The target is the restriction endonuclease type IV Mrr domain-containing protein, possibly a single domain of it: MNRSLPESQEHQDLVSMMVRHFEKEGYTAINADIPGMTKPAIIYGTNRNHVPDLTAMKSSTFIILEAETSDTILDDHTTSQWSLFADAARKAGGEFHVVVPKGSRSVAEQRAANLGISIDTIWTPK

The starting antibody Fv, numbered sequentially along each of its chains, VH and VL: VH: EVQLVESGGGLVQPGGSLRLSCAASGYDISIAPTNWVRQAPGKGLEWMGWIFGNADMDIYADSVKGRFTFSLDTSKSTAYLQMNSLRAEDTAVYYCARPERKNSLGYWGQGTLVTVSS VL: DIQMTQSPSSLSASVGDRVTITCKASQNINNYLAWYQQKPGKAPKALIYSASTLHSGVPYRFSGSGSGTDFTLTISSLQPEDFATYYCQQAYNNPLTFGQGTKVEIK

Computed backbone of the complex, before any changes:
Amino acid sequence: MNRSLPESQEHQDLVSMMVRHFEKEGYTAINADIPGMTKPAIIYGTNRNHVPDLTAMKSSTFIILEAETSDTILDDHTTSQWSLFADAARKAGGEFHVVVPKGSRSVAEQRAANLGISIDTIWTPK
Amino acid sequence: EVQLVESGGGLVQPGGSLRLSCAASGYDISIAPTNWVRQAPGKGLEWMGWIFGNADMDIYADSVKGRFTFSLDTSKSTAYLQMNSLRAEDTAVYYCARPERKNSLGYWGQGTLVTVSS
Amino acid sequence: DIQMTQSPSSLSASVGDRVTITCKASQNINNYLAWYQQKPGKAPKALIYSASTLHSGVPYRFSGSGSGTDFTLTISSLQPEDFATYYCQQAYNNPLTFGQGTKVEIK
């Protein structure tokens, strides 16, 4: 997770938005790294381990979702997280998703392309 | 490199119990859902449910809910299917399988036969 | 629950024939559909995922099409090794469900 400090409110709002959206769309096993919810399981990597912001199941499809604010999309920490989570989702037969603020979709798309990472869905607030 | 091997099938009387194993190699069993699928002799495929360690979740088809229980032993990279209150209609080859691409079950074990008969 | 209905339940065809198998979902499943081939005494083999994408190593004579509720598996030129039973499966919502199967026999 980006930050040696508490998560920004914007970051938490993005995660909370996705929790409610997934609940409305019938996703199950929704775990989220926000107050009042069960944290997602840690994902182990070769160099670093990371806890996703949100995991869920759509039917038998495992979803790993990461939230980024406009100021964190380009961080080295985000590179480590996205690389690990995209690989983990692929191995599970699942999907890697990202949620970013309105206006940040193209930056996230470009970052994923630069990293050679496949993101199955990029979400933005309406 | 991914392999799944079922074991534990056999002959059992109605009302009896049996535990099947699904040993996974080439990956940590917790990272992917382990699906259980059965096939009665001469019949089609029936999905029974799955267990997924990383989601801390298991799901059962209605036909087996309450009688069958999935579990994992991650230290042995093995999934288990506990079958209780067995009936003649539970006679089938039992497969374990996991996704390869999206929700498509690309890795299957060879199956283990369970025969429920007096 | 989403029911998957395949047709036909069986067919006989000659080597070289074009074979078409259909699968109908009881409700919209977008493209969350897989096709499997099963030979006697063997576990199923995945052929197609996401309705139309071939798994690696699957011959190009196999193709899948459709979205929503109506799906088709086509074998453009049937080969002797293609006699098998074919299943569709929806992967949209729990419980996951298979079609009842289509047995393809070679004359």

All structures and effects on binding here are a prediction model's presumably reasonable guesses, not measurements.

## Candidate 1

Q: What does VL Leu96Arg do?

A: It is predicted to be strongly deleterious. Leucine grazes target Ser59 and Ser60, while arginine leaves the model unable to place the antibody reliably. A long, charged side chain may not fit there.

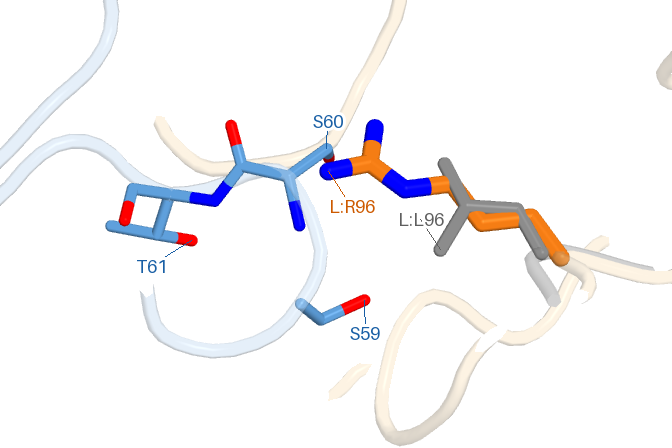
VL Leu96Arg, overlaid on the earlier pose near target Ser59, Ser60 and Thr61, with the old side chain gray, the new orange and the target blue. Only one of the repeated predictions is pictured each time, with dashes for its possible hydrogen bonds; the text follows the consensus of the predictions, so the two can differ.

## Candidate 2

Q: How does VH Ile31Pro + VH Pro99Ser fare?

A: Binding is far less likely, by the model. VH Ile31 brushes target Lys91 and Ala92, and VH Pro99 brushes target Ala92 and Gly93. The mutant docks uncertainly, perhaps because adding and removing prolines reshapes the loops.

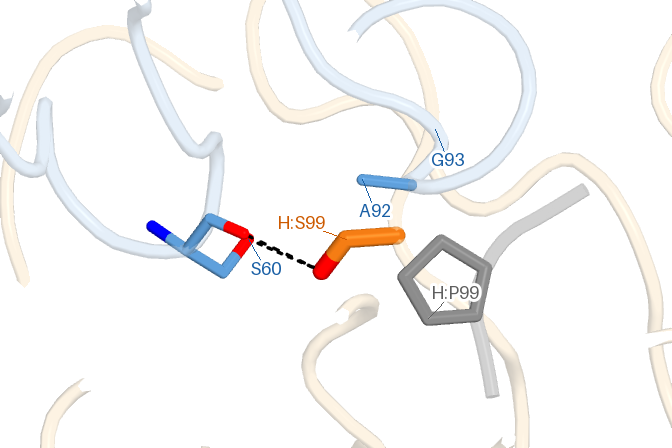
VH Pro99Ser near target Ser60, Ala92 and Gly93.

## Candidate 3

Q: What about VH Ala32Ile + VH Asn103Gln?

A: The modelled interaction gets much weaker. The alanine lightly touches target Ala92, and the asparagine hydrogen-bonds to target Thr61. Both replacements are larger, but no dependable complex emerges, and neither can be blamed alone.

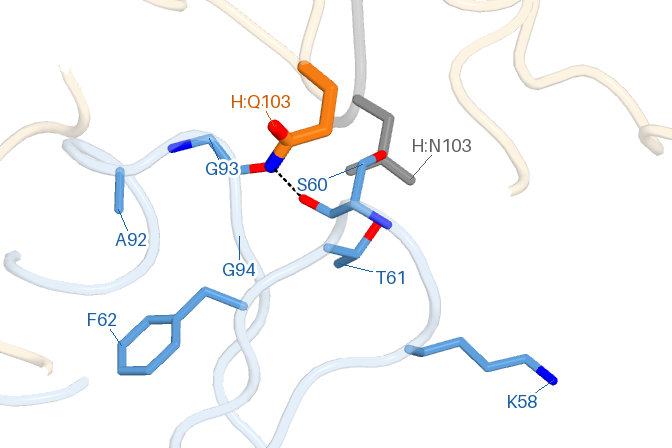
VH Asn103Gln near target Ser60, Thr61, Phe62 and Gly93.

## Candidate 4

Q: What follows from VH Phe52Trp?

A: Predicted binding falls sharply. Phenylalanine rests against the hydrophobic target residues Met57 and Phe62. With tryptophan the placement becomes uncertain, suggesting that the double ring is too bulky.

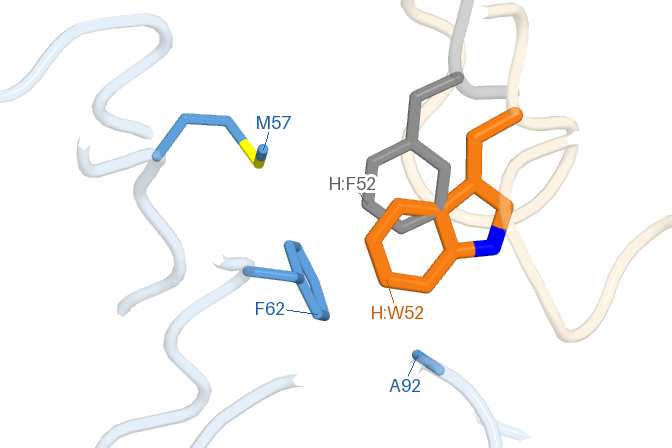
VH Phe52Trp near target Met57, Phe62 and Ala92.

## Candidate 5

Q: And VL Tyr32Trp?

A: This is predicted to be beneficial and becomes the current lead. Tyrosine only skims target Lys58, whereas tryptophan lies against both Lys58 and Thr61, its broader ring plausibly covering more of their carbon atoms. Elsewhere, VH Pro99 settles onto target Gly93, while VH Lys102 loses its salt bridge to target Glu95.

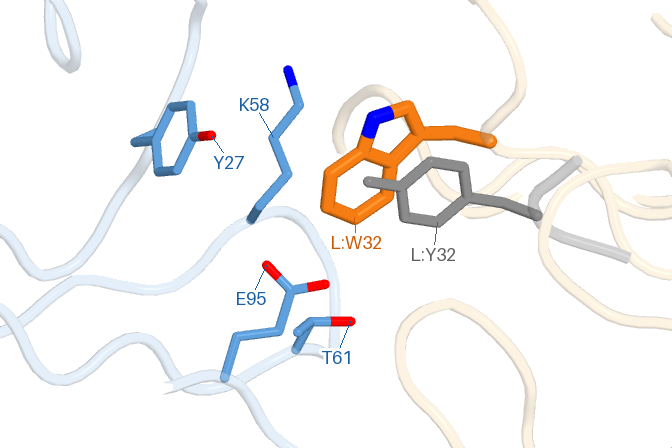
VL Tyr32Trp near target Tyr27, Lys58, Thr61 and Glu95.

## Candidate 6

Q: What is the effect of VH Lys102Arg?

A: It is predicted to be about neutral, so the current lead stays. Both positive side chains contact target Glu95 and form a salt bridge with target Asp120. Arginine adds packing against Asp120 but loses backbone hydrogen bonds to target Thr61 and Gly93, possibly an even trade.

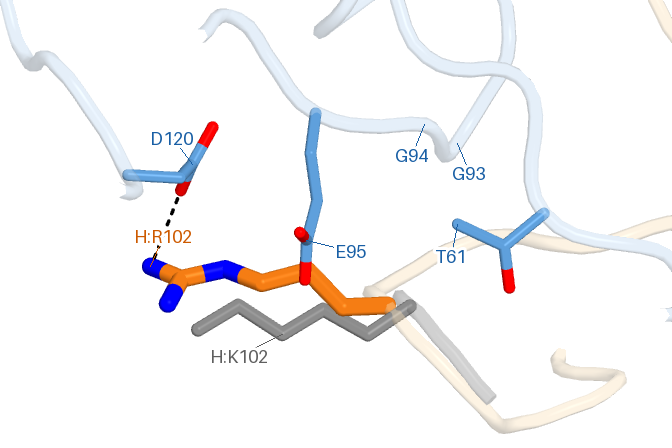
VH Lys102Arg near target Thr61, Gly93, Glu95 and Asp120.

## Candidate 7

Q: How does VH Ser104Gln compare with the current lead?

A: By the model, it is much less likely to bind. Neither residue touches the target consistently, so the contacts do not explain this.

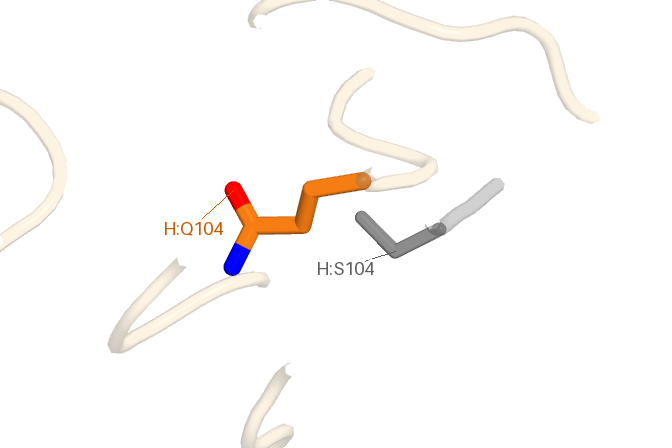
VH Ser104Gln, with no target residue close enough to draw.

## Candidate 8

Q: What happens with VH Ala32Tyr?

A: The modelled interaction weakens greatly. In the current lead, alanine's methyl group sits against target Ala92. Tyrosine yields no trustworthy arrangement, probably because its ring lacks room.

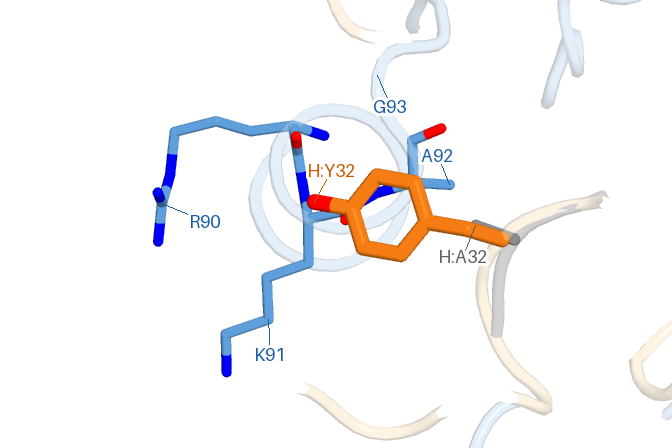
VH Ala32Tyr, overlaid on the earlier pose near target Arg90, Lys91, Ala92 and Gly93.

## Candidate 9

Q: What comes of VH Ile31Arg + VH Pro33Thr?

A: The pair is predicted to be highly deleterious. The isoleucine leans on target Lys91 and the proline on target Met57, but the mutant cannot be placed with confidence. Arginine might repel the lysine, or losing proline might loosen the loop.

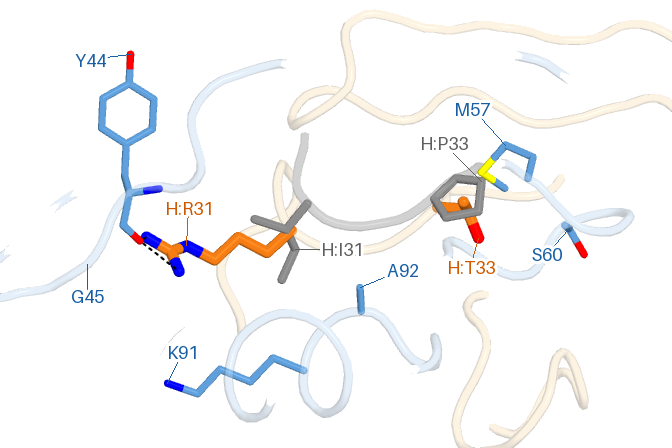
VH Ile31Arg + VH Pro33Thr near target Met57, Ser60, Lys91 and Ala92.

## Candidate 10

Q: How does the model judge VH Phe52Leu?

A: It finds binding less likely. Leucine still meets target Met57 and Phe62, though perhaps less snugly than a flat ring. VH Ile31 shifts from target Lys91 to Ala92, and a new hydrogen bond from the VL Tyr92 backbone to target Ser59 does not make up the difference.

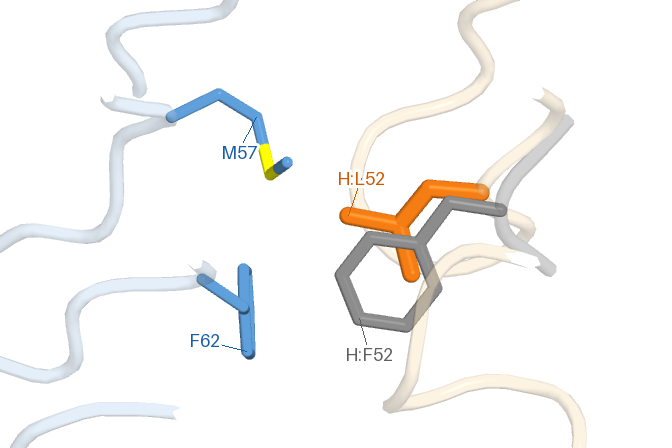
VH Phe52Leu near target Met57 and Phe62.

## Candidate 11

Q: What does VL Ala91Gly do?

A: The modelled interaction gets stronger, and the mutation joins VL Tyr32Trp in the current lead. Alanine's backbone hydrogen-bonds to target Ser59, while glycine only brushes target Lys58 and Ser59. However, VL Asn94 now bonds to that serine, so removing the methyl group may let the loop settle differently.

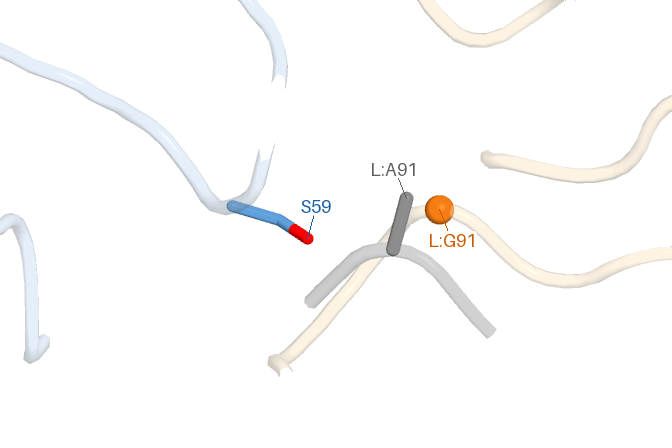
VL Ala91Gly near target Ser59.

## Candidate 12

Q: How does VH Ser104Gln fare in this new background?

A: It is again predicted to be strongly deleterious. Serine has no lasting target contact, yet glutamine makes the docking uncertain. The cause may lie in the shape of the antibody's own loop.

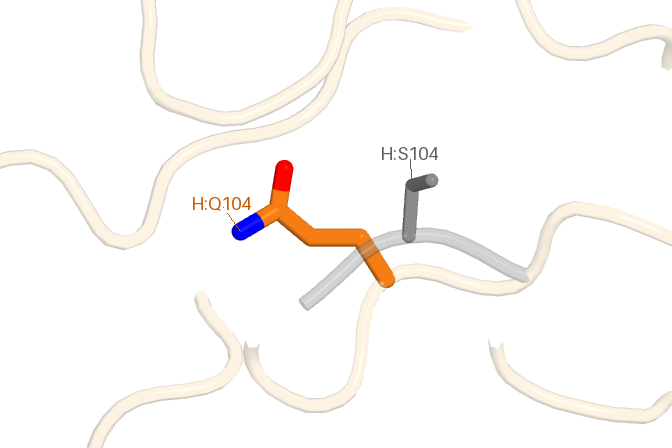
VH Ser104Gln, overlaid on the earlier pose, with no target residue near enough to show.

## Candidate 13

Q: What about VH Glu100Tyr?

A: Binding becomes far less likely, by the model. Glutamate just reaches target Gly93, and tyrosine gives no reliable complex. So slight a contact does not reveal whether lost charge or added bulk matters.

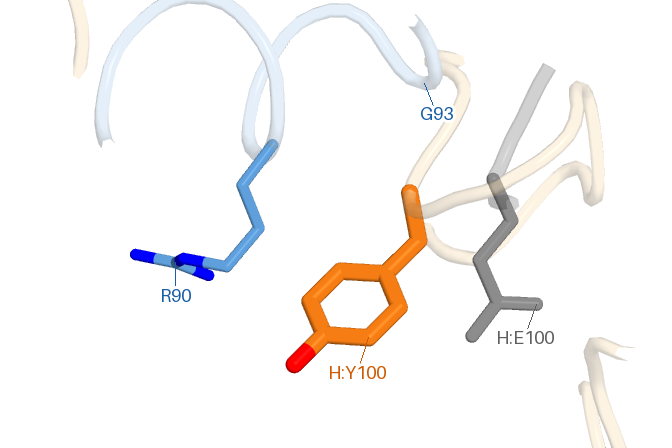
VH Glu100Tyr near target Arg90 and Gly93.

## Candidate 14

Q: What follows from VH Trp50Phe + VL Leu96Gln?

A: The pair is predicted to be beneficial, and both mutations enter the current lead. Phenylalanine keeps tryptophan's contacts with target Met57, Ser59 and Ser60. Where leucine simply rests on target Ser60, glutamine hydrogen-bonds to both serines and presses against Ser59. Target Ser60 also gains packing from VH Pro33 and a hydrogen bond from VH Asn35.

A neutral amide suits serines, and the smaller ring may let neighbors close in, but neither mutation is tested alone.

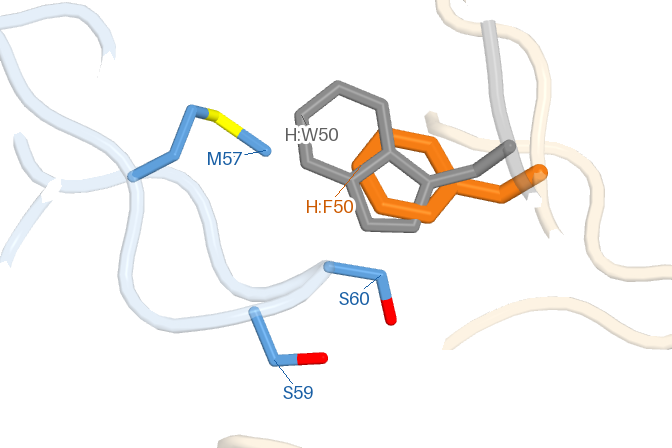
VH Trp50Phe near target Met57, Ser59 and Ser60.

## Candidate 15

Q: And VH Phe52Met + VH Asn103Tyr?

A: The modelled interaction gets much weaker. Methionine retains contact with target Met57 and Phe62, and tyrosine keeps asparagine's backbone hydrogen bond to target Thr61. Around them, VH Asn35 loses its bond to target Ser60, VH Pro99 leaves target Gly93, and VH Ile31 moves from target Lys91 to Ala92. These shifts may outweigh new contacts from VH Asn54 and VH Ala55 to target Ala41 and Met57, respectively.

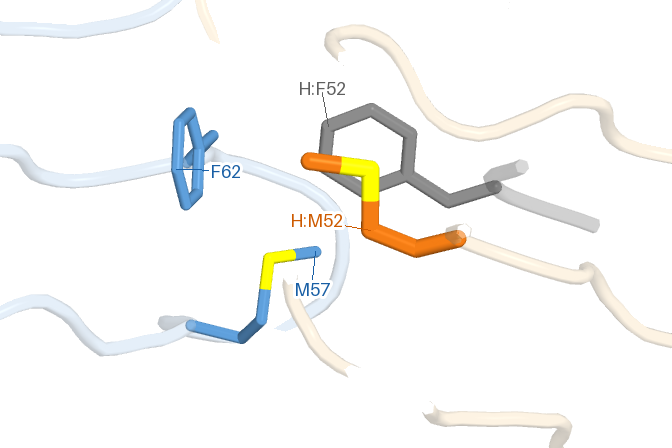
VH Phe52Met near target Met57 and Phe62.

## Candidate 16

Q: What happens with VH Phe50Trp + VH Ser104Gln?

A: Predicted binding drops steeply. Tryptophan covers target Met57, Ser59 and Ser60 as phenylalanine does, adding a hydrogen bond to the Ser59 backbone. VH Met57 also reaches target Thr28, and VL Asn93 bonds to target Lys58. These gains cannot explain the drop. VH Gln104, still without a stable target contact, is the likelier cause given its earlier results.

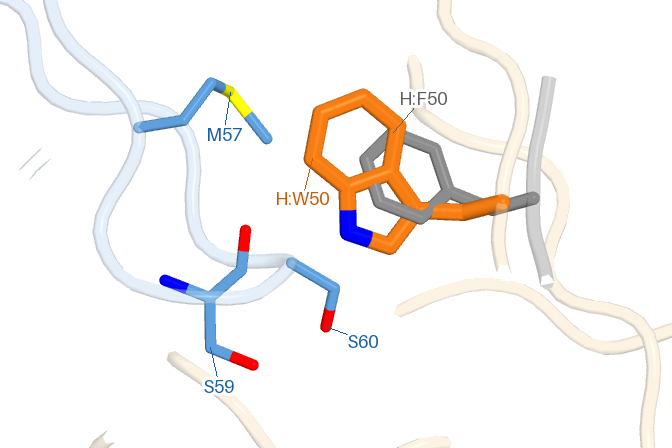
VH Phe50Trp near target Met57, Ser59 and Ser60.

## Candidate 17

Q: What does VH Ser104Gln alone do to the current lead?

A: It makes binding much less likely, by the model, and is not kept. Neither serine nor glutamine holds a target contact, but their neighbors shift. VH Asn103 gains hydrogen bonds to the backbone of target Ser60 and Thr61, while target Gly93 loses its packing with VH Pro99 and its backbone bond with VH Lys102. VL Gln96 also stops packing against target Ser59. This suggests an indirect disturbance through the loop.

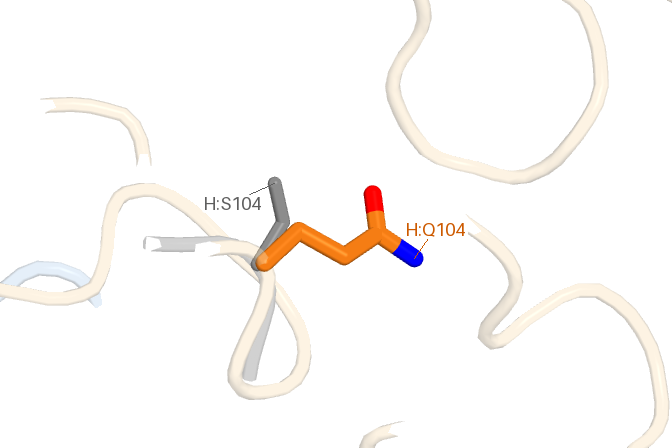
VH Ser104Gln, with no target residue within drawing range.

## What the predictions favor

The best design carries VH Trp50Phe + VL Tyr32Trp + VL Ala91Gly + VL Leu96Gln and is, by the model, far more likely to bind than the starting antibody.

Its sequences are: VH: EVQLVESGGGLVQPGGSLRLSCAASGYDISIAPTNWVRQAPGKGLEWMGFIFGNADMDIYADSVKGRFTFSLDTSKSTAYLQMNSLRAEDTAVYYCARPERKNSLGYWGQGTLVTVSS VL: DIQMTQSPSSLSASVGDRVTITCKASQNINNWLAWYQQKPGKAPKALIYSASTLHSGVPYRFSGSGSGTDFTLTISSLQPEDFATYYCQQGYNNPQTFGQGTKVEIK

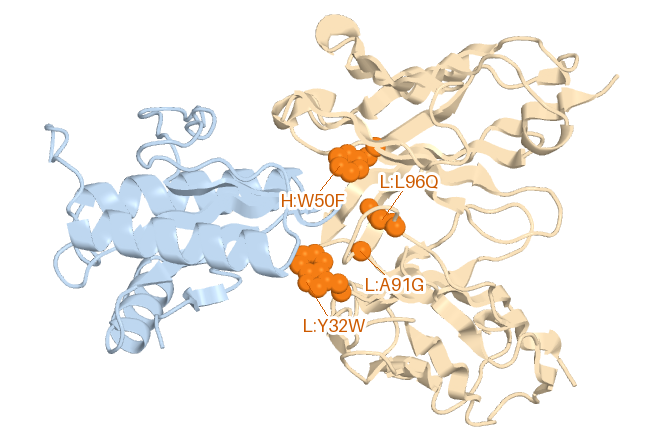
The final complex, with the target pale blue, the binder pale orange and the mutated side chains as orange spheres.

The confidently modelled interface centers on the target stretch from Met57 to Phe62. Around target Ser59 and Ser60, the predictions favor neutral hydrogen-bonding side chains: VL Gln96, VL Asn94 and VH Asn35, with a small VL Gly91 nearby. On either side they favor aromatic rings of suitable size, with VL Trp32 and VL Tyr92 against target Lys58, and VH Phe50 and VH Phe52 against target Met57.

Along target Lys91 to Glu95, they favor keeping VH Ile31, VH Ala32 and VH Pro99 for nonpolar packing, VH Arg98 for its bond to the target backbone, and a long positive side chain at VH position 102.

They disfavor arginine at VL position 96, bulk at VH position 32, tyrosine at VH position 100, and tryptophan or leucine at VH position 52. They also consistently disfavor glutamine at VH position 104, even though that position makes no steady contact with the target.